The target is a DUF4258 domain-containing protein from Gammaproteobacteria.

Target sequence: MKVRKTKKWLAENDHLIHATMQKVASHVQREEGEWVLNTITLEGQDIPFKYKRRRRYKSLNGARVDIVYYPDKEVIARMTFEYMKVVKIALS

Starting nanobody binder, numbered sequentially along the chain: EVQLVESGGGLVQPGRSLTLSCAASGFGIRFAALGWYRQAPGKQRELVAAIFATRATYADSVKGRFTISRDNAKNSIYLQMNSLRPEDTALYYCAALNLLTLTLYWGQGTQVTVSS

The predicted pose of the binder on its target:
């Protein structure tokens, strides 16, 4: 039973994008409340990829990953900027 | 030590142009959201222009007159201000949001005064 928790959002907001064998250029993990916010950059892309975990995991820096994501927006200091929200990420 | 240093402000007549520059040091601006803000006396600070990657957005009051740009190699942000009006008079600040850490940095500001 899980989890089709983003079904409506995906249908209304954007296509789900799949990429394989992507090299991680940097990985920042930052604790916020009960979550660890993960921000990665991929070689060849200028946009950050973000996801949450309940704890810190081993850094993916320099690893190759398969990743599923969609574009999303965030507003900070009244600046709107795009990022990629990661739905699934795993070592390739 | 992260610093943002604005320059290029001054006193100009209405209808003239100015270019503001903001030099960043202590971090690279490639993965940053960058903005120019202004604050006139007695008013709240407002966003004038923002740029992320190649996409720029502008306050309605400056669309068509102002252009934000960035030069990642020089680690610098610019604001070209054309057709200046007295209501553009303000202290102009650059700001950078590091999108990897979500840390927001501010410059000290540069004064722009438009008066005949």
């Amino acid at each position: 039973m899980k989890v089709r928790k983003t079904k409506k959002w995906l249908a209304e907001n954007d296509h789900l994008i799949h990429a394989t064998m992507q090299k991680v250029a940097s990985h920042v993990q930052r604790e916020e409340g009960e979550w660890v916010l993960n921000t990665i950059t991929l070689e060849g892309q200028d946009i950050p990829f973000k996801y949450k975990r309940r704890r810190r995991y081993k850094s993916l820096n320099g690893a190759r990953v398969d990743i599923v994501y969609y574009p999303d927006k965030e507003v900070i200091a009244r600046m709107t900027f795009e990022y990629m929200k990661v739905v699934k990420i795993a070592l390739s | 030590e992260v610093q943002l240093v604005e320059s290029g402000g001054g006193l100009v007549q209405p209808g003239r142009s100015l270019t503001l520059s903001c030099a960043a040091s202590g971090f690279g601006i490639r993965f940053a959201a960058l903005g120019w803000y202004r604050q006139a006396p007695g008013k709240q600070r407002e966003l004038v222009a923002a740029i992320f990657a190649t996409r720029a957005t502008y306050a309605d009051s400056v669309k068509g007159r102002f252009t934000i740009s960035r030069d990642n190699a020089k680690n610098s942000i610019y604001l070209q201000m054309n057709s200046l009006r007295p209501e553009d008079t303000a202290l102009y600040y650059c700001a950078a949001l590091n999108l990897l850490t979500l840390t927001l940095y501010w410059g000290q500001g540069t004064q722009v005064t438009v008066s005949s």

All structures and binding outcomes here are predictions, with no experimental measurements behind them.

## Mutant 1

Problem: What do the binder replacements F31Y in CDR1 and L102Y in CDR3 do?

Solution: The mutant scores about level with the starting design, which is kept. Y31 lies against target T41 and D46, as F31 does. Where L102 only grazes target R30, K50, E74 and I76, Y102 rests against them and hydrogen-bonds to K50 and E74. The contacts do not explain why this brings no gain.

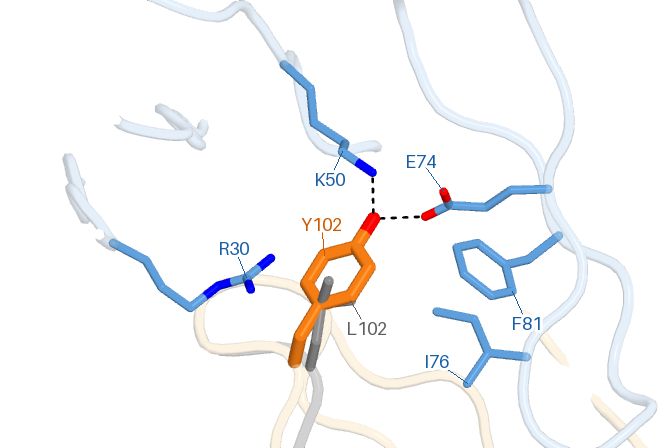
L102Y, with the old side chain gray, the new one orange, and target R30, K50, E74 and I76 blue. These views use one predicted model apiece and draw its polar contacts as dashes; only those that persist from model to model count as bonds in the text.

## Mutant 2

Problem: How does F31T fare alongside L99W in CDR3?

Solution: The calculation strongly disfavors the pair. Originally F31 covers target T41 and D46, and L99 meets target P48 and F81. The mutant has no reliable bound structure, so neither replacement can be singled out.

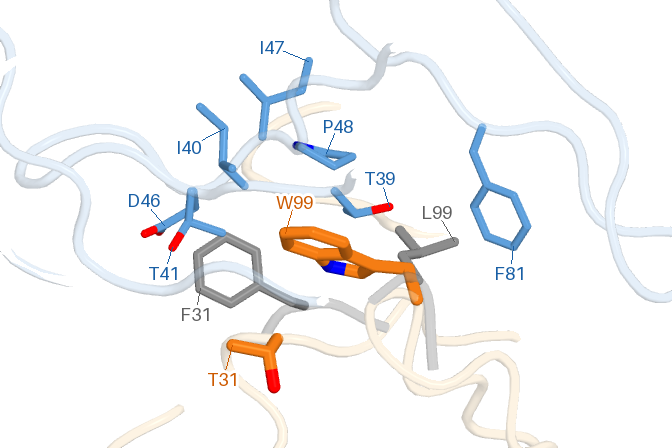
L99W and F31T, with target T41, D46, P48 and F81.

## Mutant 3

Problem: What follows from G35S in CDR1 with F52Y in CDR2?

Solution: This mutant is predicted to bind more weakly than the start. F52 touches target I47, P48, F81 and E82, but Y52 keeps only F81. S35 loses glycine's faint contact with target M79. Binder A33 and L47 also lose M79, and binder Y37 loses its hydrogen bond to the target A77 backbone.

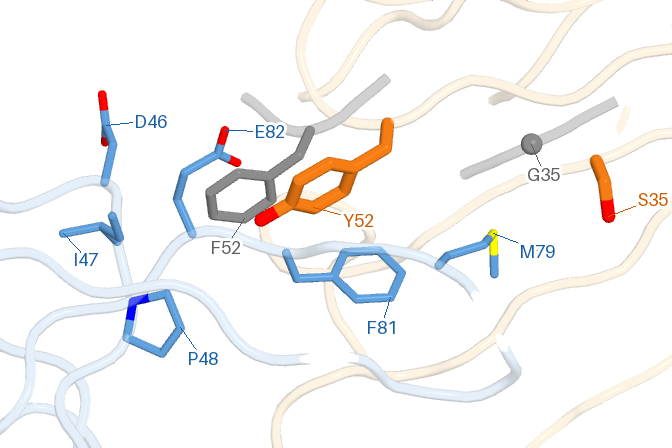
F52Y and G35S, with target I47, P48, M79, F81 and E82.

## Mutant 4

Problem: What does G35M do alone?

Solution: It scores below the start. M35 presses against target M79, yet binder A33, L47 and Y37 lose the same contacts as in mutant 3, and new contacts with target Q45 and P48 do not compensate. Glycine, having no side chain, probably leaves room for M79 to settle against the nanobody.

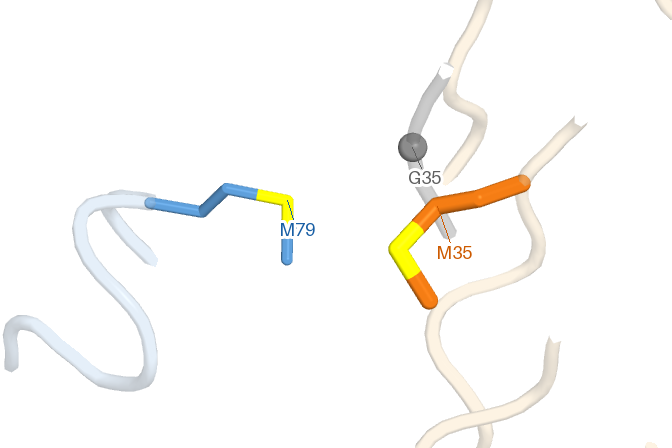
G35M beside target M79.

## Mutant 5

Problem: How does F31Y fare with L97N in CDR3?

Solution: The pair scores far below the start, and the complex cannot be modelled reliably. Since F31Y is tolerated in mutant 1, suspicion falls on L97N, which puts a polar amide where leucine meets the hydrophobic target residues I76 and F81.

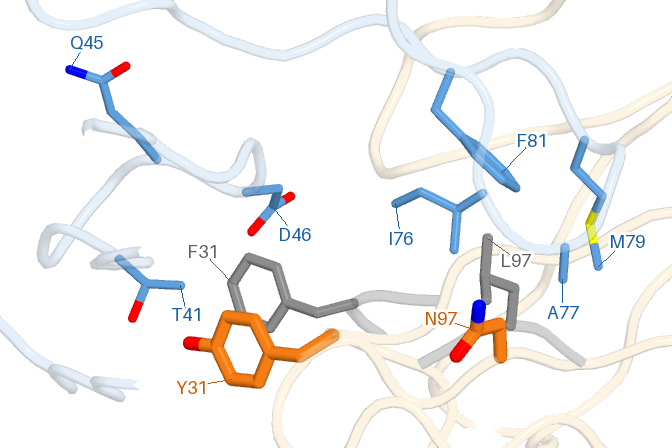
F31Y and L97N, with target T41, D46, I76 and F81.

## Mutant 6

Problem: What is the effect of F31K?

Solution: Predicted binding weakens. The phenylalanine ring covers target T41 and D46, whereas lysine only brushes T41 and forms no salt bridge with D46. A broad ring seems to suit this spot better than a flexible, charged chain.

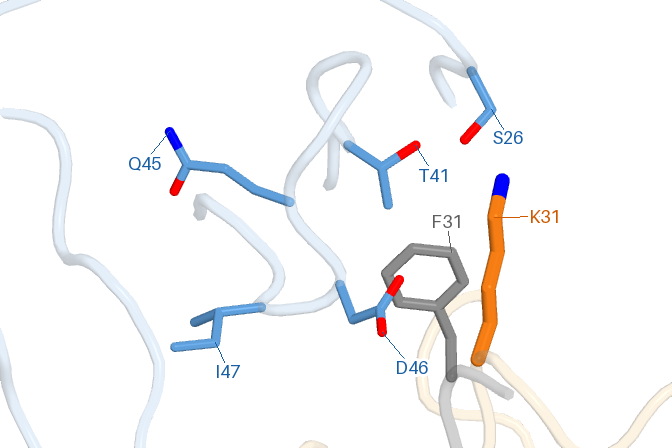
F31K, with target T41, Q45 and D46.

## Mutant 7

Problem: Do R30K in CDR1 and R55H in CDR2 change anything?

Solution: The calculation has no clear preference, so the start remains the best design so far. Binder K30 preserves arginine's salt bridge to target D46, suggesting that either positive residue serves. H55 gives up only a marginal contact with target E82.

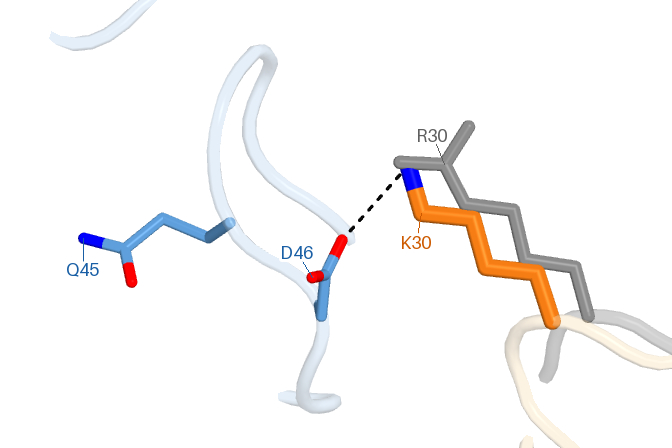
Binder R30K, with target Q45 and D46.

## Mutant 8

Problem: What happens with L34F in CDR1 and L97W?

Solution: The mutant is heavily disfavored, with no dependable predicted complex. Beforehand, L34 skims target M79 and L97 nestles against target I76 and F81. Larger rings may crowd the interface or the nanobody's own core, but their effects are not separated.

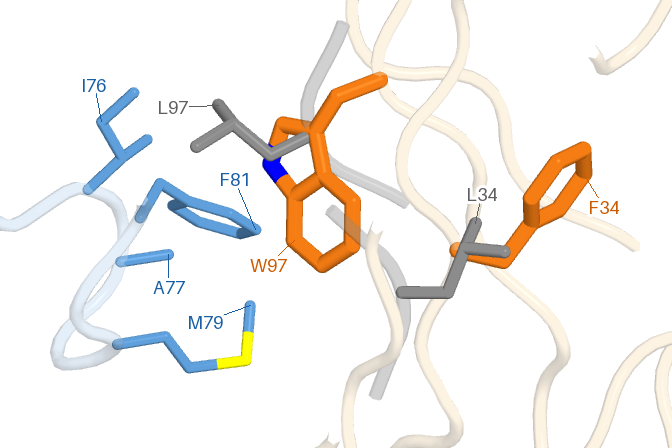
L97W and L34F, with target I76, M79 and F81.

## Mutant 9

Problem: What comes of A53V in CDR2 together with L102D?

Solution: The mutant is predicted to bind far more tightly and becomes the best design so far. V53 reaches target D46, where alanine has no steady partner. D102 turns leucine's glancing contacts into salt bridges with target R30 and K50. The backbones of binder L99 and T101 gain hydrogen bonds to target K50 and R30, respectively, although binder L47 loses target M79.

Pairing a carboxylate with two positive side chains plausibly supplies what the neutral tyrosine of mutant 1 cannot. Still, neither replacement is tested alone, and both are carried forward.

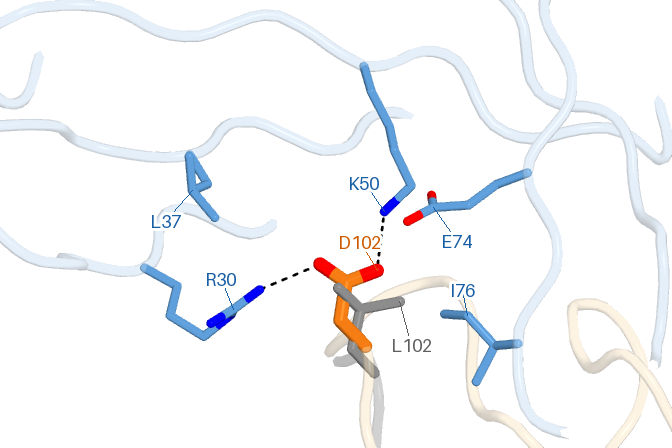
L102D, with target R30, K50, E74 and I76.

## Mutant 10

Problem: How do L99H and L104V, both in CDR3, affect this new design?

Solution: They score far below it and yield no trustworthy binding arrangement. L99 sits against target P48 and F81, while L104 hardly reaches target A77 and M79. A polar histidine on that hydrophobic patch is the likelier cause, though V104 may contribute.

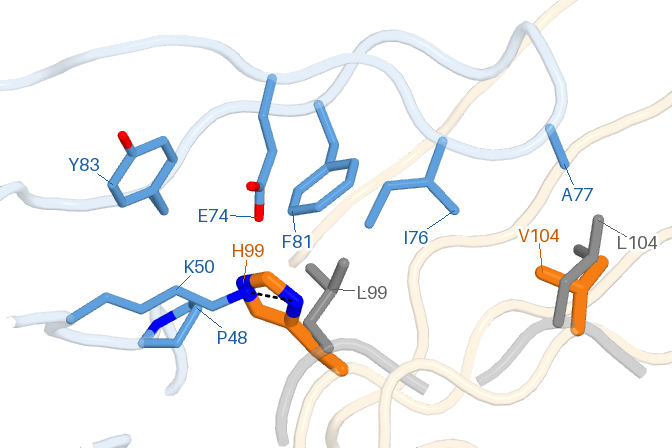
L99H and L104V, with target P48, K50, A77 and F81.

## Mutant 11

Problem: What does F52Q do in CDR2?

Solution: The calculation favors it, and it joins A53V and L102D in the best design so far. Glutamine gives up phenylalanine's contact with target I47, stays against F81 and E82, and hydrogen-bonds to the E82 backbone. That bond to a target strand, impossible for a phenylalanine side chain, may explain the gain. Meanwhile, binder L47 trades target R78 for M79, and binder A33 loses target F81.

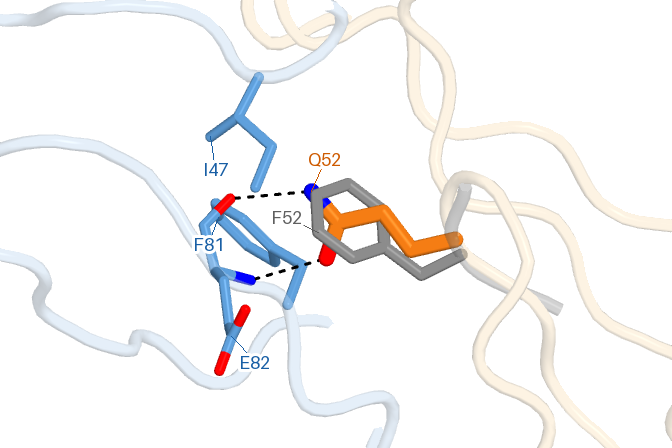
F52Q, with target I47, F81 and E82.

## Mutant 12

Problem: Does T103K in CDR3 matter?

Solution: Predicted binding is essentially unchanged, and T103 stays. Neither threonine nor lysine makes a lasting contact with the target, which probably explains the tolerance.

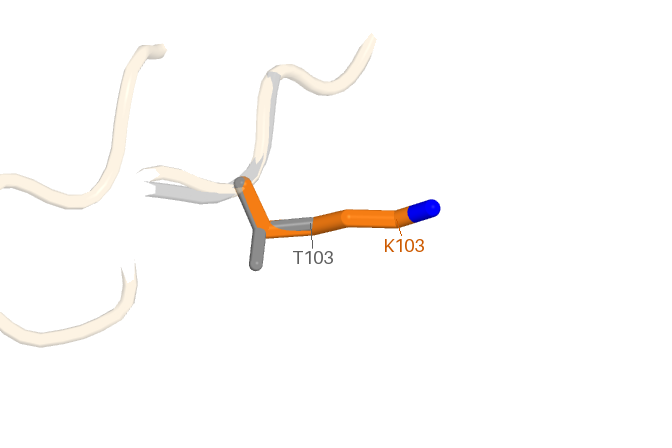
T103K, with no target residue near enough to draw.

## Mutant 13

Problem: How does R55K in CDR2 compare?

Solution: It scores about even with the best design so far and is not kept. R55 lightly touches target T80 and E82. K55 forms a salt bridge with E82 but also approaches the positive target K73, so attraction and repulsion may cancel.

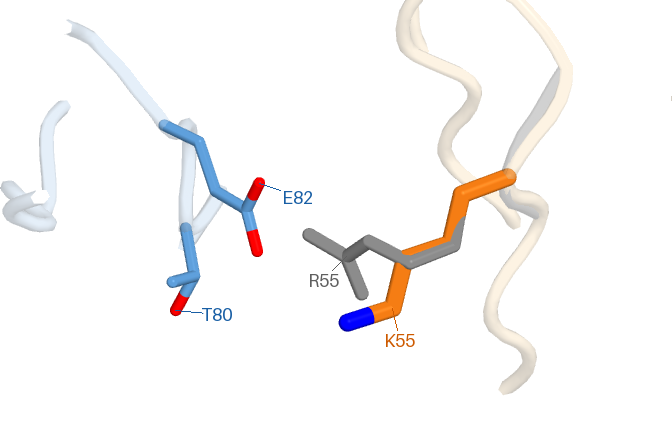
R55K, with target T80 and E82.

## Mutant 14

Problem: What is the effect of A32S in CDR1?

Solution: It is neither favored nor disfavored, so A32 remains. Neither residue engages the target steadily, and neighboring binder A33 regains target F81 without evident benefit.

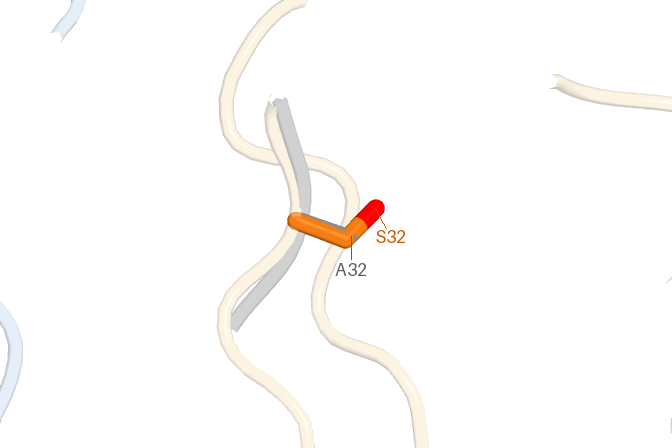
A32S, with no target residue within drawing range.

## Mutant 15

Problem: What happens when F31I accompanies L99W?

Solution: The mutant is predicted to bind far more weakly than the best design so far. I31 loses target D46 and scarcely reaches T41. W99 keeps target P48 and adds D46 and I47, but loses F81 and the backbone hydrogen bond to K50. Contacts gained elsewhere do not make up for this. Both L99W mutants fare badly, suggesting that tryptophan is too bulky here, although both also remove the ring at position 31.

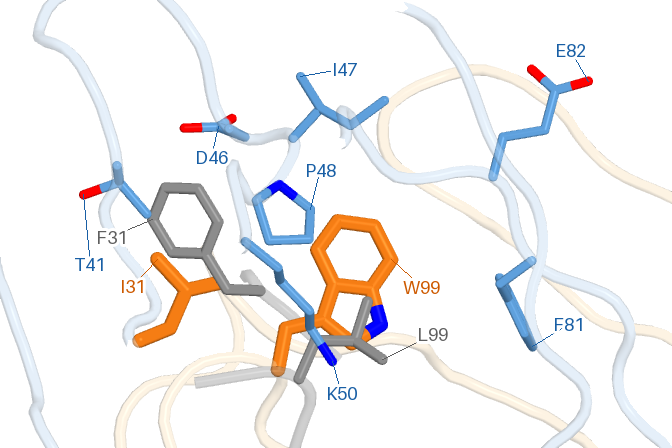
L99W and F31I, with target T41, D46, P48, K50 and F81.

## Mutant 16

Problem: How does L97I fare?

Solution: It scores about the same as the best design so far and is not adopted. Isoleucine keeps leucine's contacts with target I76 and F81 and adds M79, while binder A33 shifts from target M79 to F81. A hydrophobic side chain of equal size apparently serves just as well.

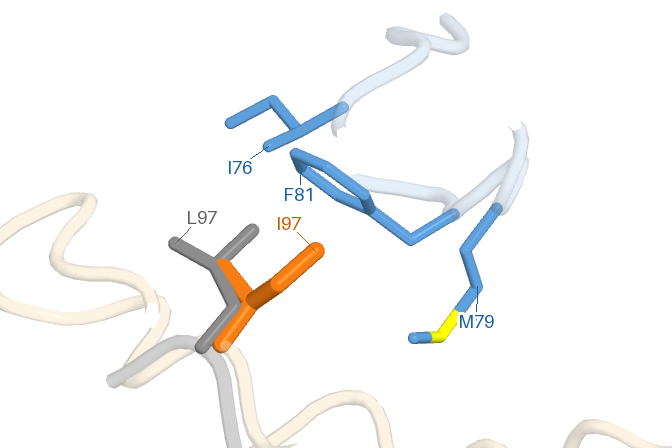
L97I, with target I76, M79 and F81.

## What the predictions favor

The best design overall carries F52Q, A53V and L102D, and scores far above the start with a confidently modelled interface.

Final sequence: EVQLVESGGGLVQPGRSLTLSCAASGFGIRFAALGWYRQAPGKQRELVAAIQVTRATYADSVKGRFTISRDNAKNSIYLQMNSLRPEDTALYYCAALNLLTDTLYWGQGTQVTVSS

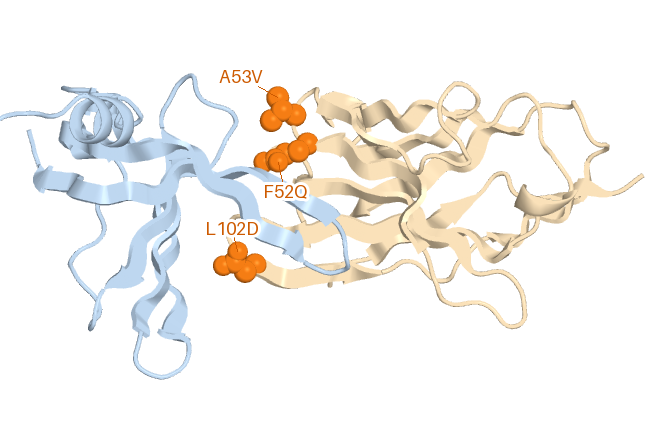
The final complex, with the target pale blue, the binder pale orange and side chains that differ from the start as orange spheres.

The predictions favor medium-sized aliphatic residues against the target's hydrophobic P48, I76 and F81: leucine or isoleucine at binder position 97, and leucine at 99. Glycine at 35 appears to let binder A33, L47 and A50 gather around target M79, while binder Y37 bonds to the target A77 backbone.

Around this patch, they favor matched polar groups: aspartate at 102 facing target R30 and K50, glutamine at 52 for the target E82 backbone, and arginine or lysine at binder position 30 for target D46. That same D46 is covered by phenylalanine or tyrosine at 31 and by valine at 53, whose contribution is not separated from that of D102.

The calculation argues against adding a side chain at 35 or removing the ring at 31. Polar or very bulky residues at 97 and 99 also look best avoided, though that evidence comes only from paired replacements. The replacements tried at 32, 55 and 103 make little predicted difference.